The binder, an antibody Fv, covered a loop-rich surface of a FeoA family protein. This surface brought together the target's N-terminal region, a serine- and proline-rich loop, and the C-terminal tail.

Target sequence: MRPEVIPLAMCPEGCEGIVVEVNGGMGLIRRLAELGFTKGARVRVLHSSPPGPVLVMVKGSRIALGRGVAMRVMISLQEVI

Starting design: VH: QVQLQESGPGLVKPSETLSLTCTVSGFSVTDGFRHWVRQAPGKGLEWLGVINKEGRTLYNTPFTSRLTISVDTSKNQFSLKLSSVTAADTAVYYCARSLNFYFDHWGQGTLVTVSS VL: EIVLTQSPDFQSVTPKEKVTITCRASQSIFRFLHWYQQKPDQSPKLLIKHASELASGIPSRFSGSGSGTDFTLTINSLEAEDAATYYCQQRFGKLVTFGQGTKLEIK

The predicted pose of the binder on its target:
């Protein structure tokens, strides 16, 4: 099925996606890239229960992002288990 | 033309295992996600579980100890086994496919009655 | 677990009336809310996907709205064949859940 591009903060739990871009200033982009959120990186949503943080797996690490930050990470979405 | 069809025994004795098969045509059984949903007479829809193309499963909480979902790609089929059944498991059982988080195709449903 | 609560449970309706059915989620599910119609002795049929997108072949008298926690299914001018039970469904959470259903009958 055709993937959609949406903010990571809106991705359903258990979804996997590819980072398309990070919307923000250079400091935010650099900090997220250091955590593994670079274009083409594979991200899996481990837990997402609004309004709380989004817990993801990226490059083998579990990272918790605040929802404001997760709204700036754009994901090409794929449903997985 | 996408079709799903449930098959299996309509009557199962208490404490035994309910076993159903969903035969898929018009698409590969590996397309989308493969679910089982049931509906007790006069009641609402109850999701049982899902299996992906690699055989990974996720079961609804009340069923984690009794439910097995499996896929046979060579037969374009997937299956349900529910162990230790009681009268509370009497229901119409549906197989269904999901894409993009919603169910786009459903089987016709098959009634399974659990009775002595 | 994300609980979906529909309202009303049952409604007796007159043809050509506007009918509104609601679904409330126990947490935000953004737009990941879907609606199904189930006629007696039939399988569920997808009506609305992603809160507001009409499924293929569904008459335009059906519409969906809402986001977050509050969602509405509207039948703008009820027809006799719309007598059915309607279910909302989500898969924003890991586990799929359905609302308890809303039964519409013709007066």
């Amino acid at each position: 099925m055709r993937p959609e591009v949406i903010p990571l903060a809106m991705c359903p739990e258990g979804c996997e996606g590819i980072v398309v871009e990070v919307n923000g200033g250079m400091g935010l982009i650099r900090r997220l890239a250091e955590l593994g959120f670079t274009k083409g990186a594979r991200v899996r949503v481990l837990h997402s229960s609004p309004p709380g943080p989004v817990l993801v797996m990226v490059k083998g690490s579990r990272i918790a992002l605040g929802r404001g930050v997760a709204m700036r990470v754009m994901i090409s979405l794929q449903e997985v288990i | 033309q996408v079709q799903l069809q449930e098959s299996g025994p309509g009557l199962v004795k208490p404490s035994e295992t309910l076993s159903l098969t969903c035969t898929v045509s018009g698409f590969s059984v590996t397309d989308g996600f493969r679910h089982w949903v049931r509906q007790a007479p006069g009641k609402g829809l109850e999701w049982l579980g899902v299996i992906n193309k690699e055989g990974r499963t996720l079961y609804n909480t009340p069923f984690t100890s009794r439910l097995t979902i499996s896929v046979d790609t060579s037969k374009n089929q997937f299956s349900l086994k529910l162990s230790s059944v009681t009268a509370a498991d009497t229901a119409v059982y549906y197989c269904a496919r999901s894409l993009n988080f919603y169910f786009d195709h459903w089987g016709q449903g098959t009634l399974v009655t659990v009775s002595s | 677990e994300i609980v979906l609560t529909q309202s009303p449970d049952f409604q007796s309706v007159t043809p050509k009336e506007k009918v509104t059915i609601t679904c409330r989620a126990s947490q935000s599910i953004f737009r990941f809310l879907h609606w199904y119609q189930q006629k007696p002795d039939q399988s569920p049929k997808l009506l609305i996907k992603h809160a507001s997108e009409l499924a293929s072949g569904i008459p335009s008298r059906f519409s969906g709205s809402g986001s977050g926690t509050d969602f509405t299914l509207t039948i703008n001018s009820l027809e006799a064949e719309d007598a059915a039970t309607y279910y909302c469904q989500q898969r924003f959470g890991k586990l799929v859940t359905f609302g308890q259903g809303t039964k519409l009958e013709i007066k």

Residues are numbered sequentially along each chain rather than by an antibody scheme. All structures and outcomes were computed, and none was tested experimentally.

## Variant 1

For heavy-chain Asn100→Lys, the model expected binding to rise, and this variant became the current lead. The asparagine, in CDR-H3, had rested against target Met1, whereas the lysine hydrogen-bonded through its backbone to target Glu79. Because that bond did not use the side chain, lysine may have helped by repositioning the loop.

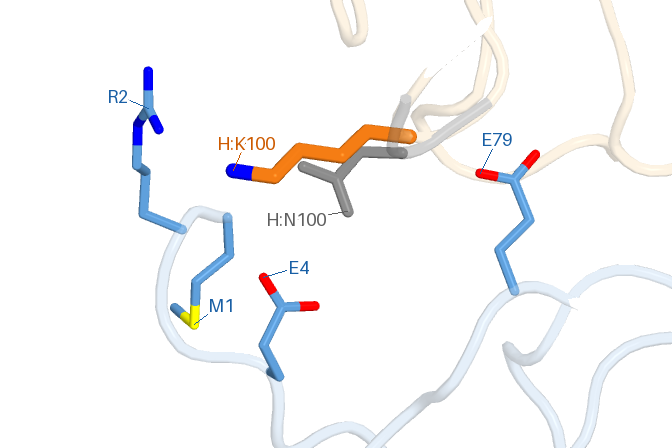
Heavy-chain Asn100→Lys near target Met1 and Glu79, with the old side chain gray, the new one orange and target residues blue. The close-ups each come from a single predicted structure, whose polar contacts are dashed; the text counts only contacts that most of the models share.

## Variant 2

Swapping in light-chain Gly93→Arg was predicted to leave a much weaker binder. The CDR-L3 glycine had only grazed target Glu13, and arginine formed a salt bridge with it. However, light-chain contacts with target Ser48 and Pro50 disappeared, as did the backbone bond of heavy-chain Lys100. Accommodating a large side chain apparently cost more than the charge pair returned.

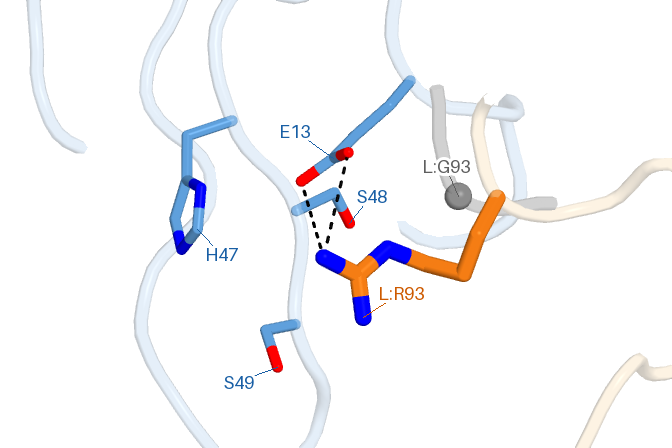
Light-chain Gly93→Arg near target Glu13, His47, Ser48 and Ser49.

## Variant 3

Carrying heavy-chain Glu54→Ser + light-chain Phe32→Trp, the modelled complex appeared more stable than the current lead, and both substitutions were kept. Heavy-chain position 54, in CDR-H2, had no persistent target contact before or after. In CDR-L1, tryptophan retained phenylalanine's contact with target Pro12, reached Ile6 and hydrogen-bonded to the Met10 backbone, although heavy-chain Lys100 lost its backbone bond. The contacts pointed to tryptophan as the likelier contributor, but neither substitution was tried alone.

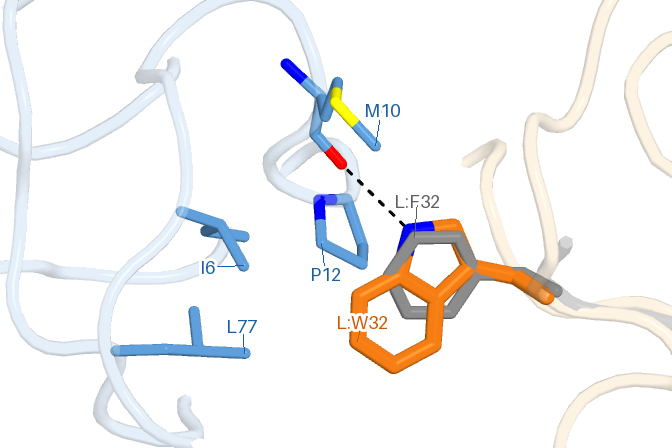
Light-chain Phe32→Trp near target Ile6, Met10, Pro12 and Leu77.

## Variant 4

With light-chain Trp32→Tyr, predicted binding improved, and the tyrosine was carried forward. It gave up target Ile6 but kept the Pro12 contact and the bond to the Met10 backbone. Heavy-chain Asn52 gained a hydrogen bond to the backbone of target Val80, and heavy-chain Lys100 regained its bond to target Glu79. A smaller ring that still donated a hydrogen bond may have let both chains settle more favorably.

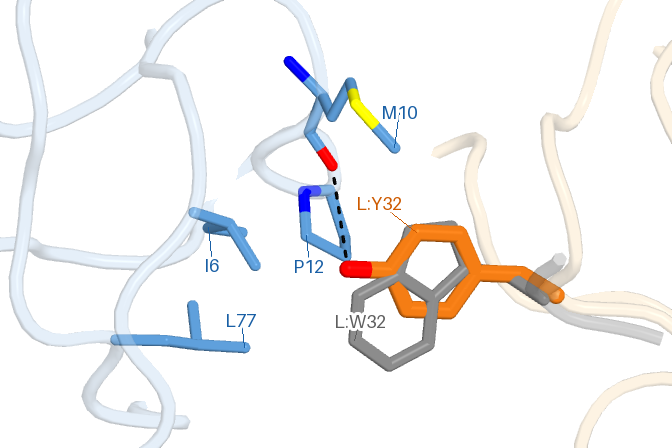
Light-chain Trp32→Tyr near target Ile6, Met10, Pro12 and Leu77.

## Variant 5

For heavy-chain Thr57→Trp, the model expected binding to fall sharply. Both residues at this CDR-H2 position only brushed target Ile81, but with tryptophan the binder shifted. New contacts formed along the target's tail, while heavy-chain Asn52 lost its hydrogen bond and heavy-chain Phe101 left target Pro12. The added bulk seemed to disturb the interface without contributing to it.

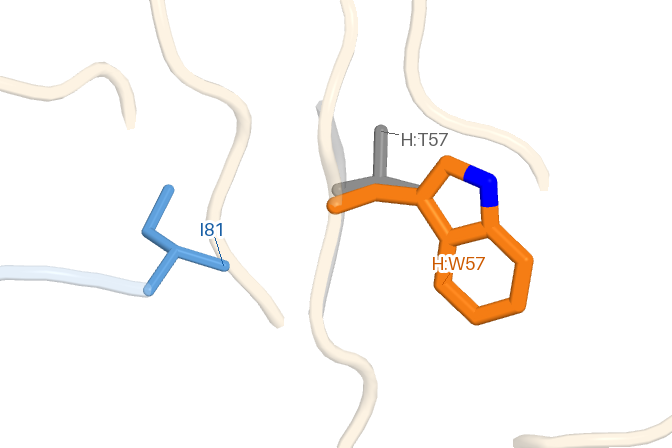
Heavy-chain Thr57→Trp near target Ile81, with the old binder laid onto the new pose.

## Variant 6

Introducing heavy-chain Ser98→Trp + Lys100→Asn was predicted to weaken binding greatly. In CDR-H3, serine had lightly touched target Glu79, while lysine had bonded to it and lain against target Met1. Neither replacement held a lasting contact, and hydrogen bonds to the backbone of target Val80 and Ile81 also vanished. The result agreed with the earlier preference for lysine, although tryptophan's share could not be separated.

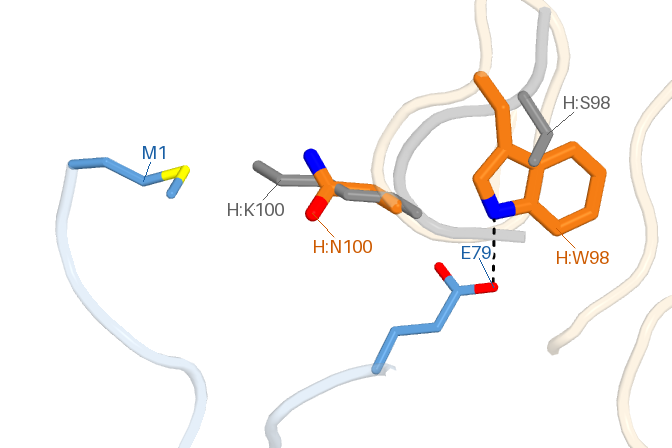
Heavy-chain Ser98→Trp + Lys100→Asn near target Met1 and Glu79.

## Variant 7

With light-chain Tyr32→Ile, the computed complex appeared far less stable than the current lead. Tyrosine's interactions with target Met10 and Pro12 gave way to a contact with Glu4, and the binder moved. Isoleucine offers neither a flat ring to lay against proline nor a side-chain hydrogen-bond donor, which plausibly explained the loss.

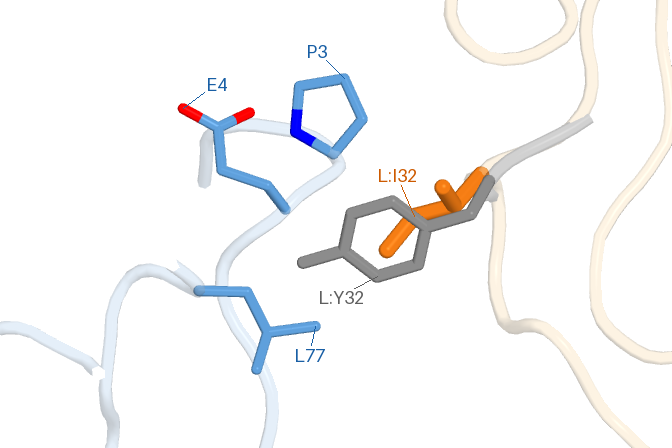
Light-chain Tyr32→Ile near target Pro3, Glu4 and Leu77, with the old binder laid onto the new pose.

## Variant 8

The prediction for light-chain Phe92→Tyr was that binding deteriorated markedly. This CDR-L3 residue kept all its contacts, including those with target Pro12 and Pro50, and added hydrogen bonds to target Ser48 and the Ala9 backbone. Only the bond from heavy-chain Asn52 to target Val80 was lost, so the contacts did not readily explain so large a decline.

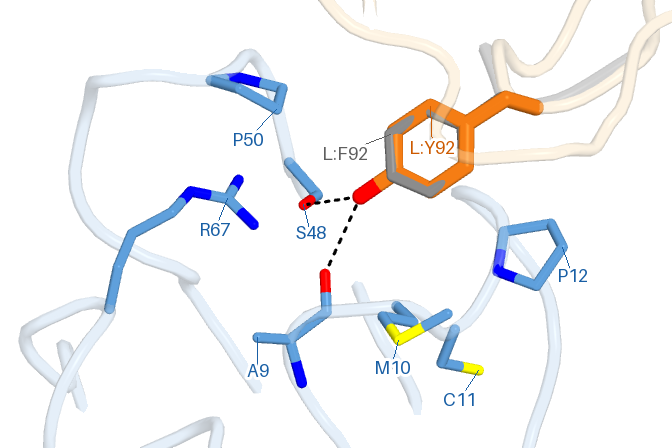
Light-chain Phe92→Tyr near target Ala9, Pro12, Ser48 and Pro50.

## Variant 9

For light-chain Arg91→Lys + Gly93→Asp, the model expected binding to drop steeply. No reliable binding arrangement emerged, so new contacts could not be assigned. In CDR-L3, lysine may have failed to reproduce arginine's hydrogen bonds to the backbone of target Glu13 and Ile81, and aspartate may have been repelled by target Glu13.

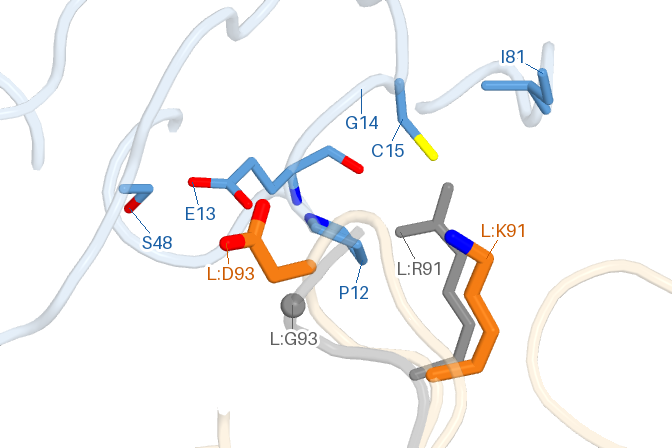
Light-chain Arg91→Lys + Gly93→Asp near target Glu13 and Ile81, with the variant laid onto the earlier design's pose.

## Variant 10

Swapping in heavy-chain Leu99→Phe + Lys100→Val was predicted to give a far weaker binder. Leucine had scarcely reached target Glu79, and phenylalanine instead met Met1. Valine traded lysine's interactions with target Met1 and Glu79 for a contact with Leu77, while neighboring heavy-chain Phe101 lost target Cys15 and Glu79. The new hydrophobic contacts apparently did not compensate for rearranging CDR-H3.

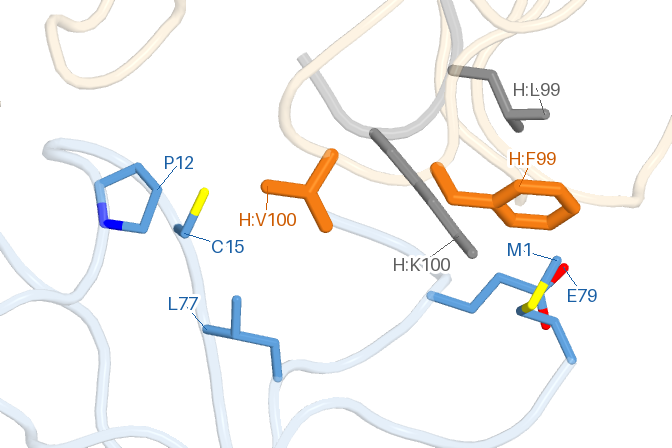
Heavy-chain Leu99→Phe + Lys100→Val near target Met1, Cys15, Leu77 and Glu79.

## Variant 11

Carrying heavy-chain Arg56→Lys, the modelled complex appeared about as stable as the current lead, which was retained. Lysine added a contact with target Ile81 but, like arginine, placed a positive CDR-H2 charge close to target Arg44. The unchanged charge may explain the similar result.

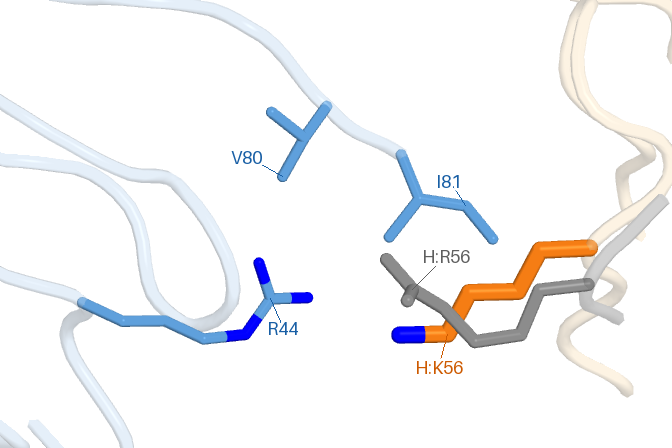
Heavy-chain Arg56→Lys near target Arg44, Val80 and Ile81.

## Variant 12

With light-chain Phe30→Ile, predicted binding deteriorated severely. The CDR-L1 ring had spanned target Ala9, Met10 and Pro50, whereas isoleucine touched Ile6 and Met10 in a shifted complex. The smaller, branched side chain probably could not bridge the target's short helix and its Pro50 loop.

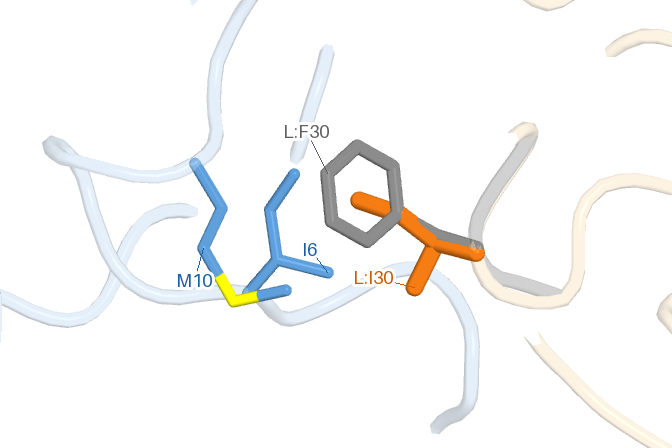
Light-chain Phe30→Ile near target Ile6 and Met10, with the old binder laid onto the new pose.

## Variant 13

For heavy-chain Asn52→Tyr, the model expected a large fall in binding. Tyrosine lay against target Val80 and Ile81 but forfeited asparagine's hydrogen bond to the Val80 backbone. Heavy-chain Leu58, Lys100 and Phe101 also lost contacts, suggesting that a compact polar residue suited this CDR-H2 site better than a ring.

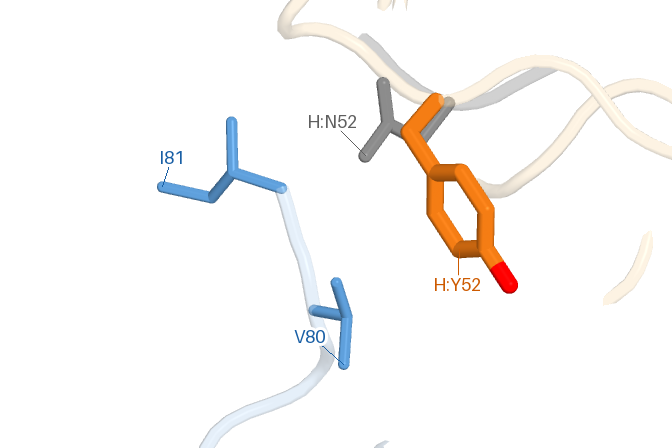
Heavy-chain Asn52→Tyr near target Val80 and Ile81.

## Variant 14

Introducing light-chain Arg91→Tyr + Phe92→Gly was predicted to leave a much poorer binder. The model could not place it with confidence. The pair removed both arginine's hydrogen-bonding group and the ring that had covered target Met10, Cys11, Pro12, Ser48 and Pro50. Either loss could have unseated CDR-L3.

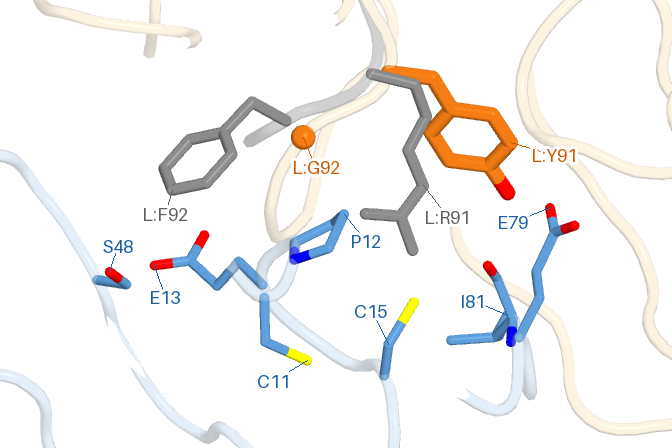
Light-chain Arg91→Tyr + Phe92→Gly near target Pro12, Glu13, Ser48 and Ile81, with the variant laid onto the earlier design's pose.

## Variant 15

With heavy-chain Phe101→Pro, the computed complex appeared much less stable than the current lead, and its geometry was uncertain. Phenylalanine had bridged target Pro12, Cys15, Leu77 and Glu79. Proline probably could not fill that space, and its constrained backbone may also have distorted CDR-H3.

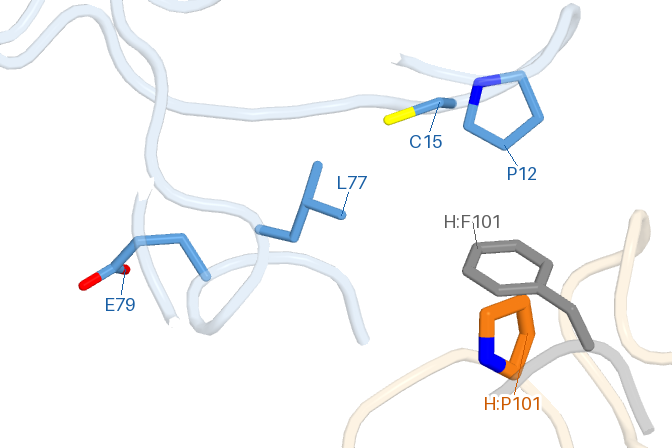
Heavy-chain Phe101→Pro near target Pro12, Cys15, Leu77 and Glu79.

## Final design and target preferences

Variant 4 ranked best overall, with predicted binding far better than that of the starting design. It carried heavy-chain Glu54→Ser + Asn100→Lys and light-chain Phe32→Tyr.

Final design: VH: QVQLQESGPGLVKPSETLSLTCTVSGFSVTDGFRHWVRQAPGKGLEWLGVINKSGRTLYNTPFTSRLTISVDTSKNQFSLKLSSVTAADTAVYYCARSLKFYFDHWGQGTLVTVSS VL: EIVLTQSPDFQSVTPKEKVTITCRASQSIFRYLHWYQQKPDQSPKLLIKHASELASGIPSRFSGSGSGTDFTLTINSLEAEDAATYYCQQRFGKLVTFGQGTKLEIK

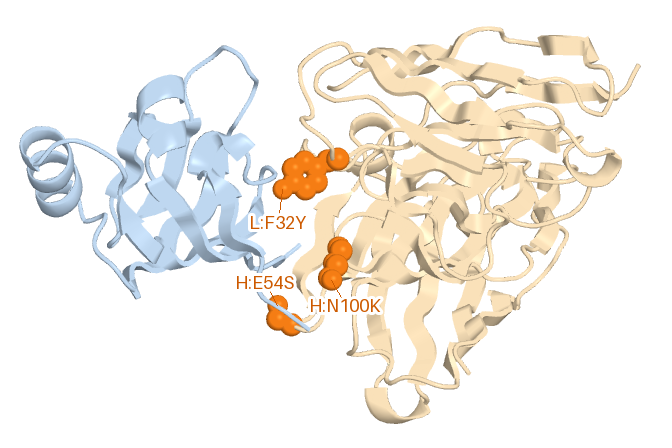
The final complex, with the target pale blue, the binder pale orange and side chains that differ from the start as orange spheres.

The predictions favored aromatic side chains over the target surface around Met10, Pro12 and Pro50: light-chain Phe30 and Phe92, and heavy-chain Phe101. At light-chain position 32, they favored a ring able to hydrogen-bond to the target Met10 backbone, with tyrosine ahead of tryptophan.

Around these rings, the preferred design made hydrogen bonds involving backbone atoms, through light-chain Arg91 and Lys94 and heavy-chain Asn52 and Lys100. Heavy-chain Phe33, Val50 and Leu58 gave the target's tail a hydrophobic surface, although these, like light-chain Lys94, were never varied.

The predictions disfavored removing the central rings, adding a hydroxyl to light-chain Phe92, and placing bulky residues at light-chain position 93 or heavy-chain positions 52 and 57. They favored keeping both chains seated together over gaining a local salt bridge or hydrophobic contact at the expense of the wider interface.